# Reshaping a minibinder against Tai4

The target is Tai4, a type VI secretion system amidase immunity protein from Burkholderiales: MRKIGIAVICATFVTSAYADGRPSQSAENTHPLQRFSQRTLLKNWALSACLARIATSPADRADARATAGAYFEFGKQPIESYDAIRTLIGKFVARKYGSKPEIGETPTELNTMKCIDLFYSKELDQLVRKQPRVN

The starting design is a 93-residue minibinder: MIEELVEKLKKYLKGFSKEIIREAANAIIEYLGEEEGERILKLILEFLESGKENSKLSRELYRVALEVEEGEDDPLIAEALEALRKEVVKRAQ

Modelled complex:
């Protein structure tokens, strides 16, 4: 029997894929994302959210959203940082990377490169470095 | 019960009709189930009204609003959910 909803699937996959960690500080609490720094989690969230924004297939978009959800789940930064990053994502995705096509050409926007440029950008680095270190 | 929440949310979502606000609230309820969805909607309203900072609470409210927004196919309902998310961020500052 089919289960409902892309949103339910995204939340379920994030929980089941990355939720086998324990409510403990011990070394036995070994969920891979718990080992990442908060700055890395935030940068990886930014990349994942950007990839979700540019995805053209529902499957790729759902995977990128679930990936972003996992990085958010283990993050501890204030929500203002995430919202500022969403604004920055919009700016990078709005950039024009393709040449003006000649008549009869199919334009190529290099949308994946926009997200890679976001990941390495000074703007993202500045947003991430403003956050206090929490581990 | 949901109508009372919609009335109070209208104060923060002034650009949206009550019907769109109700559908946004229903989207949250469909995402979380009736009990948890109503709990989260009440928490959102309390957070917007009181403004007490609580990073764990604000993160939970932001996550839910964002995930429901991203799963919503109707652009007007998604806009209302975005506005709600933005109000949570504004109040958390």

The site combines a greasy patch (target F72, I79 and Y82), a loop (G75 to Q77) and charged helical residues (R65, E80, D83 and R86). The binder meets it mainly through helices 4 and 5. Binder R59 and Y62 cover the patch, E70 pairs with both target arginines, and R85 and K86 pair with target D83.

All structures here are computed rather than measured, so every effect on binding is a prediction. Each variant is built on the running best and compared with it.

## R63K and A92S

Predicted affinity after R63K and A92S stands above that of the starting design. Binder K63 rests against target F72, as the arginine did. On helix 5, S92 keeps alanine's contact with target I79 and adds a hydrogen bond to target E80. That bond may explain the gain, though two residues change and the binder shifts. Both changes carry forward.

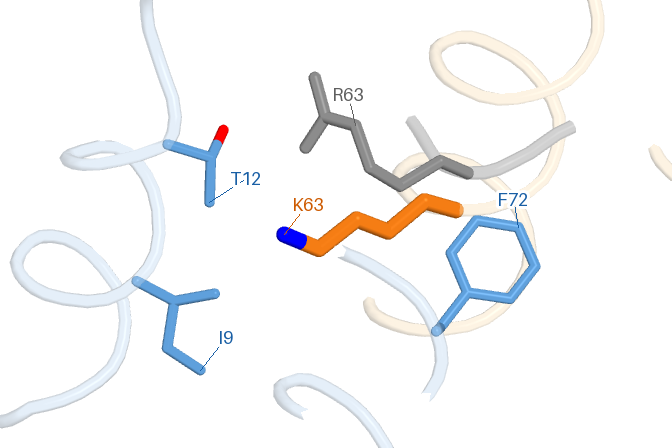
R63K near target F72, with the old side chain in gray, the new one in orange and target residues in blue. In every panel, a dashed line is a polar contact in that particular model; some don't hold up in repeat predictions, and the text doesn't count them.

## Y31F, E70A and V89R

With Y31F, E70A and V89R, predicted binding gets far worse, and the binder has no reliable placement. Y31 had no lasting target contact. Alanine cannot make E70's salt bridges to target R65 and R86, while arginine may crowd the spot where V89 met target I79, E80 and D83. We keep the running best.

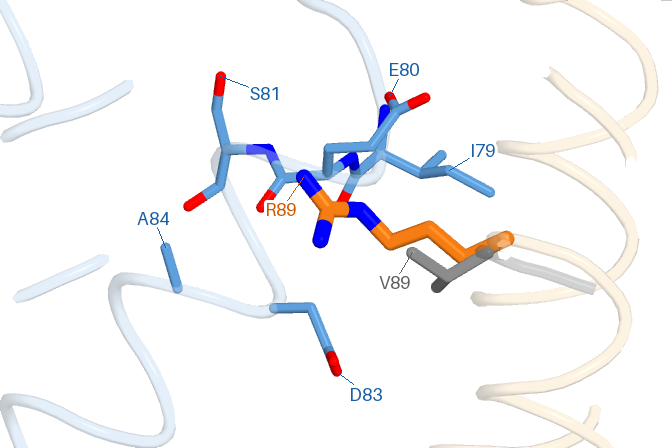
V89R overlaid on the earlier complex, near target I79, E80 and D83.

## L66H and E70K

If we introduce L66H and E70K, we see much looser modeled binding, with no dependable docking. Lysine brings positive charge to where E70 paired with target R65 and R86, so repulsion is plausible. Histidine also replaces the leucine that lay against target R86. Neither change stays.

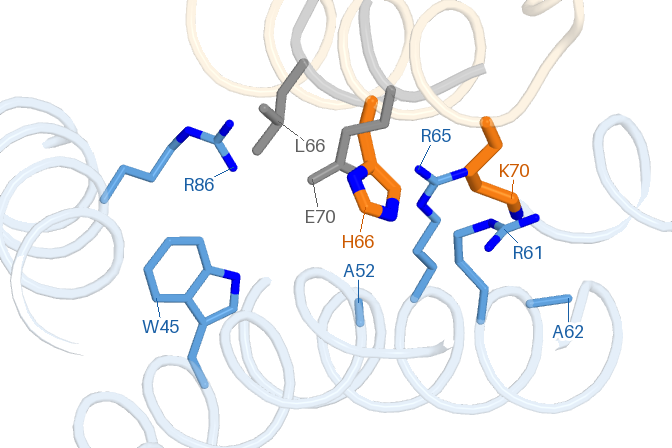
E70K and L66H overlaid on the earlier complex, near target R65 and R86.

## S58K, G71K and R85K

Computed affinity following S58K, G71K and R85K turns out far lower, and the binder's position becomes uncertain. S58 only grazed target I79, and G71 target R65. Lysine adds bulk at both spots and a like charge near that arginine. It may also reproduce binder R85's salt bridge to target D83 poorly. All three are dropped.

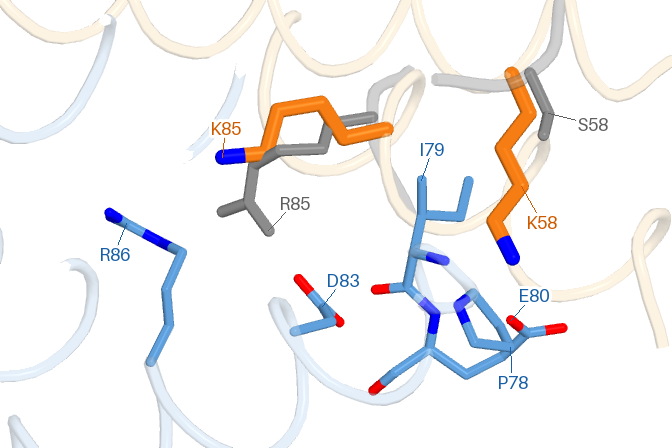
R85K and S58K overlaid on the earlier complex, near target I79, D83 and R86.

## S55F and G71E

The predicted effect of S55F and G71E on binding is favorable. Serine had no lasting contact, whereas F55 lies across target K76, Q77 and P78. At the other end of helix 4, E71 turns glycine's glancing contact with target R65 into a salt bridge. The binder shifts, and either addition could help. This becomes the running best.

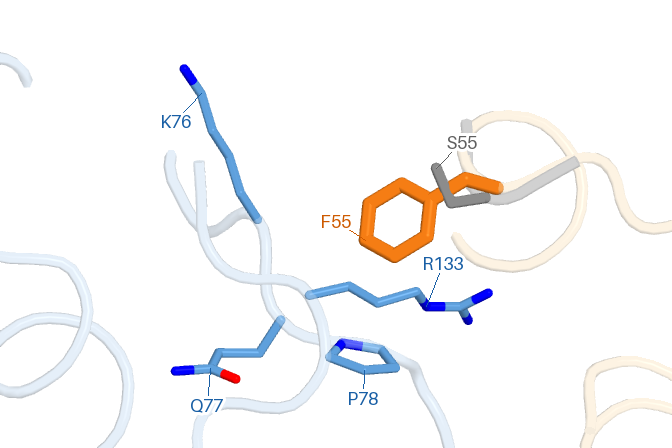
S55F beside target K76, Q77 and P78.

## Y62L and E70D

Modeled affinity after Y62L and E70D falls far below that of the running best, with no trustworthy complex. Binder Y62 nestled among target F72, I79, Y82 and D83 and hydrogen-bonded to D83. Leucine offers neither ring nor hydroxyl. Aspartate keeps E70's charge but has less reach toward the target arginines. Both are set aside.

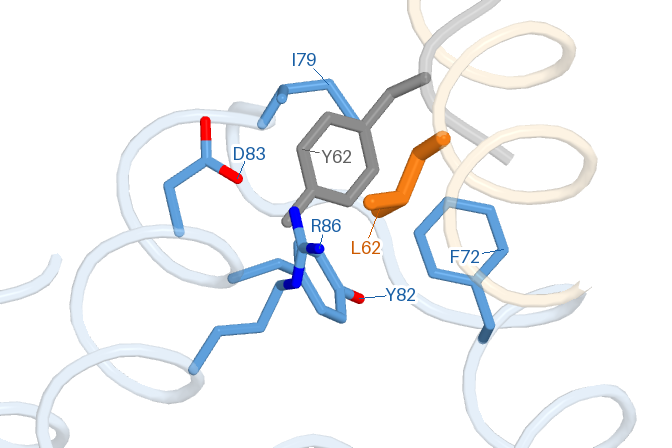
Y62L among target F72, I79, Y82 and D83.

## S58F, E60Q and Q93R

When it comes to S58F, E60Q and Q93R, expected binding gets much worse. Binder position 58 still just brushes target I79, and 60 still has no lasting contact. The terminal R93 only skims target E80, which glutamine packed against. As the binder shifts, its F55 loses target Q77 and its E71 gains packing on target R65. These small differences hardly explain so large a drop. The running best stands.

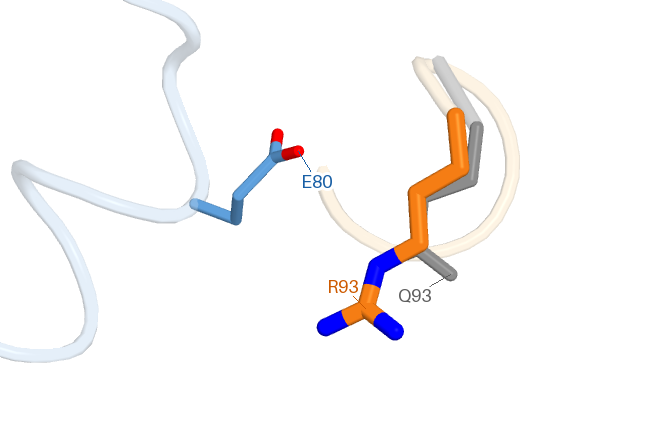
Q93R near target E80, with the old binder overlaid on the new complex.

## F55I and L66D

Introducing F55I and L66D gives much looser predicted binding. I55 loses phenylalanine's hold on target K76, Q77 and P78. The binder shifts toward new contacts with target R86: D66 adds a salt bridge to the packing leucine had, binder E69 forms another, and binder R85 packs against it. These gains apparently cannot offset the lost loop contact or the cost of replacing leucine. We discard both changes.

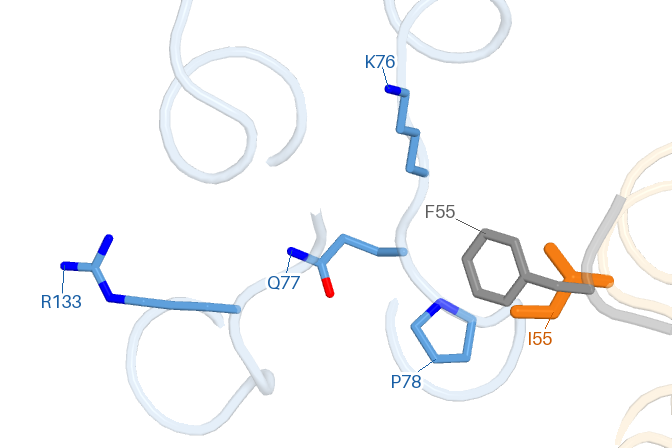
F55I beside target K76, Q77 and P78.

## F55A, S58L and R59I

Predicted affinity following F55A, S58L and R59I comes out far lower, without a credible binding arrangement. Binder R59 hydrogen-bonded to the backbone of target F72, G75 and Q77, and to Y82, none of which isoleucine's side chain can do. Alanine removes the neighboring F55 ring, and leucine adds bulk near target I79. Nothing carries forward.

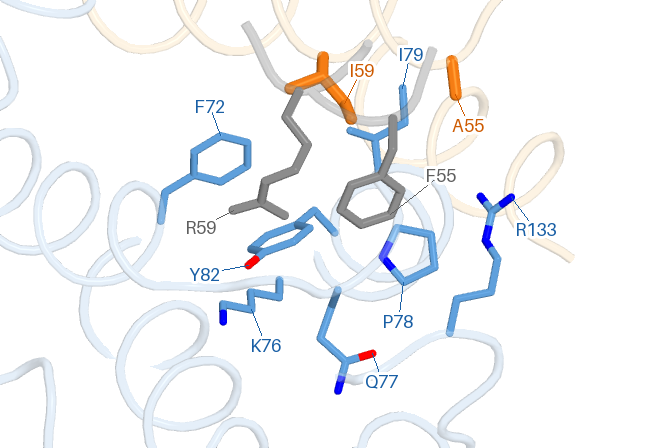
R59I and F55A overlaid on the earlier complex, near target F72, K76, P78 and Y82.

## Y62H and V89M

The computed effect of Y62H and V89M is strongly unfavorable, leaving the docking unresolved. Histidine is aromatic but shorter than tyrosine, so it may struggle to cover target F72 and I79 while reaching D83. Methionine may fit less snugly than valine against target I79, E80 and D83. The running best remains.

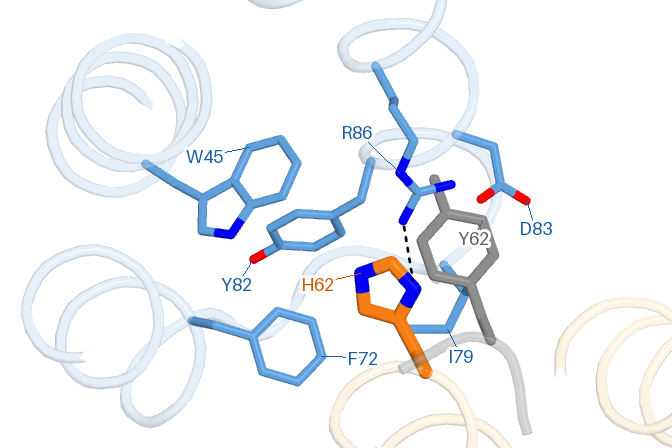
Y62H among target F72, I79, Y82 and D83.

## E53D and Y62V

Expected affinity after E53D and Y62V stands far below that of the running best, and no convincing complex emerges. E53 sits in a binder loop without lasting target contact, so suspicion falls on Y62V. Valine would leave much of the greasy patch uncovered and offer target D83 no hydroxyl. Both are rejected.

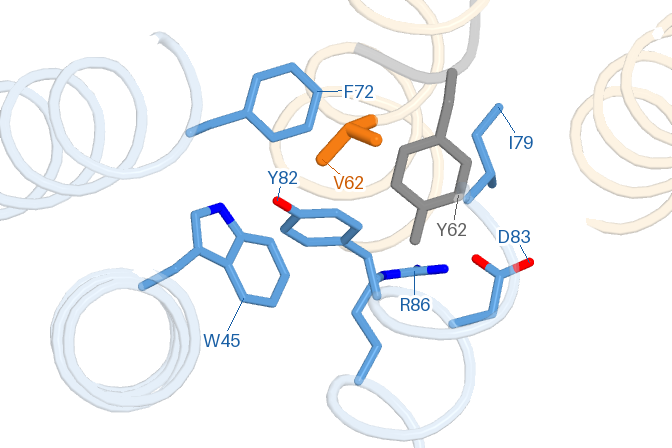
Y62V among target F72, I79, Y82 and D83.

## F55L, E70K and E71K

With F55L, E70K and E71K, modeled binding gets far worse and the binder's placement is doubtful. Both glutamates paired with target R65, and E70 also with R86, so the lysines probably turn attraction into repulsion. Leucine also removes the flat ring from the target loop. We keep none of them.

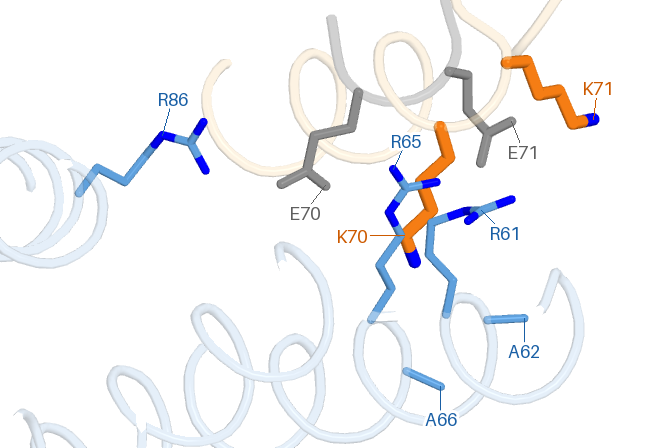
E70K and E71K overlaid on the earlier complex, near target R65 and R86.

## E53N and R59I

If we introduce E53N and R59I, we see much looser predicted binding and no reliable fit. Binder E53 had no lasting contact to lose, and this time F55 is intact. That points to R59 and its hydrogen bonds to the target backbone and Y82, though it does not isolate them. Neither change is kept.

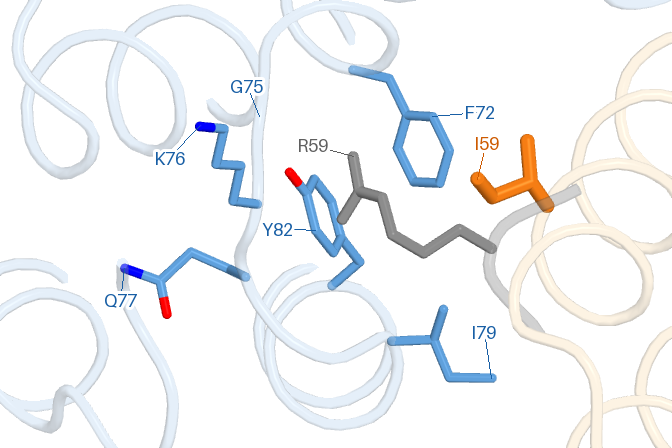
R59I overlaid on the earlier complex, near target F72, G75, Q77 and Y82.

## R59W and E70Y

Computed affinity following R59W and E70Y turns out far lower, with the binding geometry unsettled. Tryptophan is large, but cannot match arginine's fan of hydrogen-bond donors toward target F72, G75 and Q77. Tyrosine removes the negative charge facing target R65 and R86. Both are dropped.

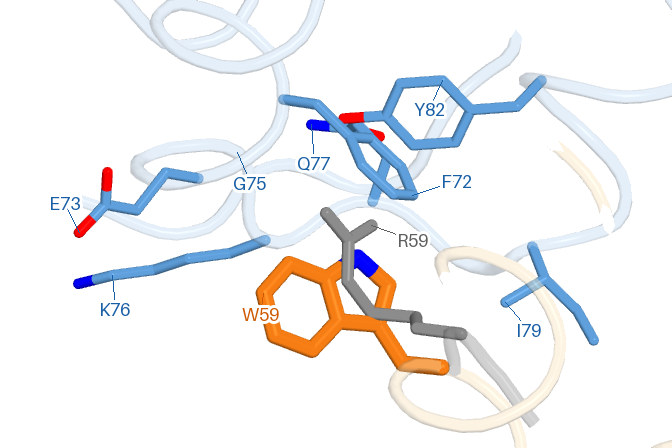
R59W near target F72, G75, Q77 and Y82.

## R59K and V89N

The predicted effect of R59K and V89N is strongly unfavorable, and the binder cannot be placed with confidence. Lysine preserves R59's charge but lacks the flat guanidinium group that bridged several target backbone positions. Charge alone may be insufficient, although asparagine also replaces a greasy contact with target I79. The running best holds.

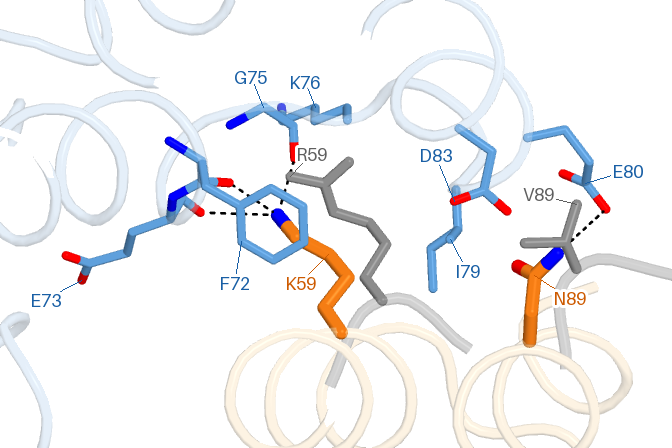
R59K and V89N near target F72, G75, I79 and D83.

## R59V, L66Y and R85L

Modeled affinity after R59V, L66Y and R85L lies far below that of the running best, again without dependable docking. Valine cannot supply R59's hydrogen bonds, and tyrosine may crowd target R86. Leucine removes binder R85's like charge near that arginine, but also its salt bridge to target D83. All three are set aside.

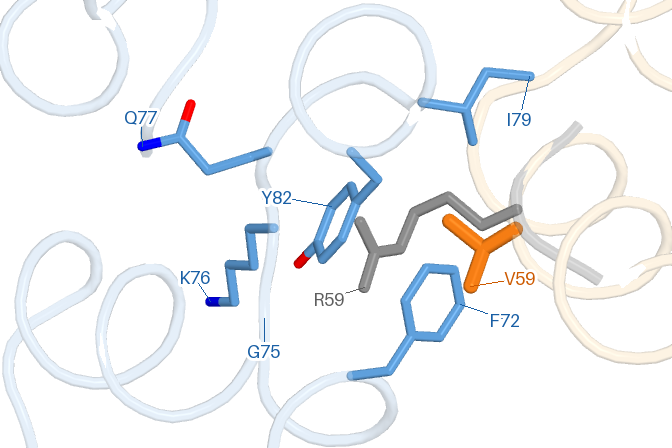
R59V overlaid on the earlier complex, near target F72, G75, Q77 and Y82.

## A27V, E72V and R91Q

When it comes to A27V, E72V and R91Q, predicted binding gets better. On binder helix 2, V27 reaches target I4, where alanine had no lasting contact. Binder positions 72 and 91 have no steady target contact before or after. The new hydrophobic pairing is the visible explanation, but the other changes could act indirectly. All three carry forward.

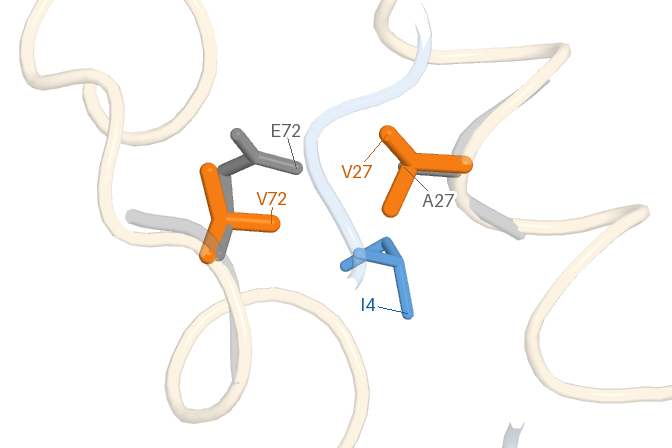
A27V and E72V with target I4, the old binder overlaid on the new complex.

## F55R and E67A

Introducing F55R and E67A gives looser modeled binding. R55 touches target P78 and hydrogen-bonds to the K76 backbone, but gives up the ring's packing on K76 and Q77. Binder R59 also loses its bond to target Y82. Position 67 has no lasting contact either way, so reduced loop coverage is a plausible cause. We keep the running best.

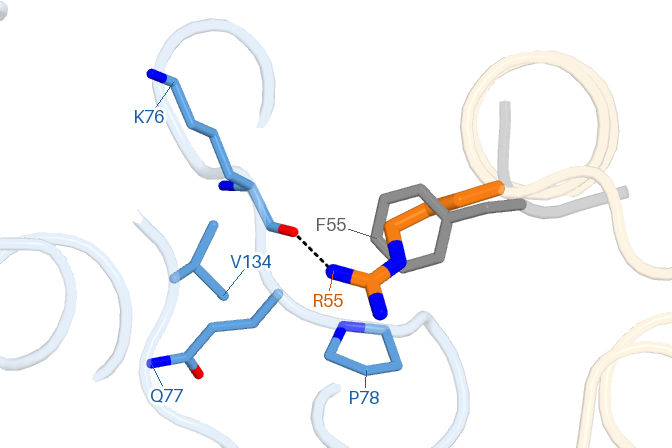
F55R beside target K76, Q77 and P78.

## F55M and E70D

Predicted affinity following F55M and E70D turns out lower. Of phenylalanine's target partners, M55 keeps only P78. D70 still pairs with target R65 but loses the backbone hydrogen bond there and the salt bridge to R86, which binder E69 picks up. Binder V27 also loses target I4. Since aspartate permits docking here, Y62L looks the likelier cause of the earlier collapse, although the backgrounds differ. Neither change stays.

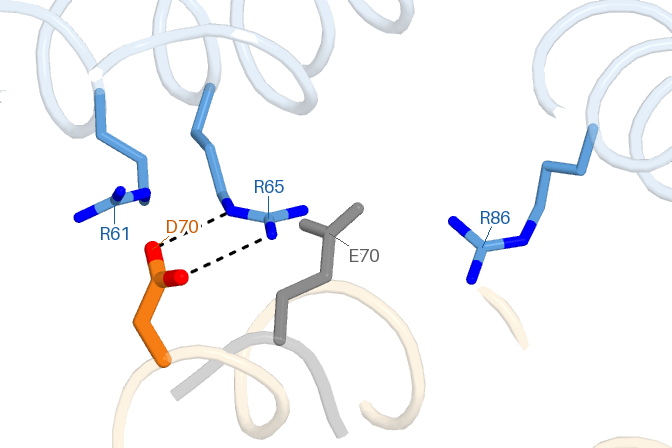
E70D near target R65 and R86.

## What Tai4 wants from a binder

The overall best design carries A27V, S55F, R63K, G71E, E72V, R91Q and A92S. It has a confidently modeled interface and is predicted to bind far better than the start.

Its sequence is: MIEELVEKLKKYLKGFSKEIIREAANVIIEYLGEEEGERILKLILEFLESGKENFKLSRELYKVALEVEEEVDDPLIAEALEALRKEVVKQSQ

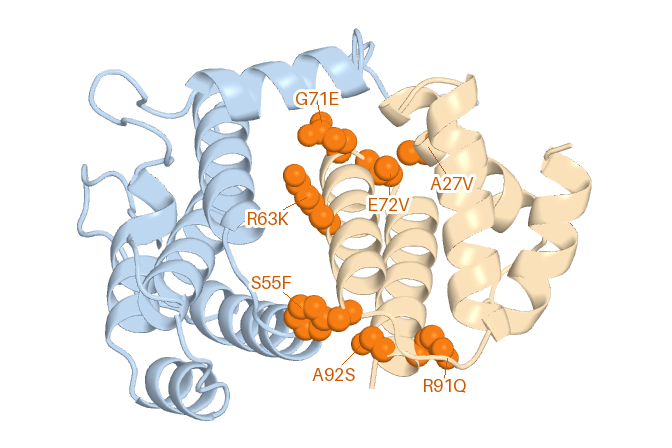
The final complex, with the target in pale blue, the binder in pale orange and side chains that differ from the start as orange spheres.

Because the changes came in groups, each position's role is an inference. The predictions favor a core of binder R59 and Y62: arginine to hydrogen-bond to the target backbone around G75, and tyrosine to cover the greasy patch and bond to D83. Every variant replacing either loses reliable docking.

Around that core, they favor phenylalanine at 55 against the target loop, and glutamates at 70 and 71 facing target R65, with E70 also reaching R86. Binder K63 and L66 pack against target F72 and R86, respectively. On helix 5, R85 and K86 pair with target D83, compact V89 meets target I79, and S92 bonds to target E80. Valine at 27 may add a hydrophobic contact with target I4.

The predictions argue against lysines at 70 and 71, bulky residues at 58, and trading away the aromatic rings, even when a variant offers a new salt bridge or hydrogen bond in return.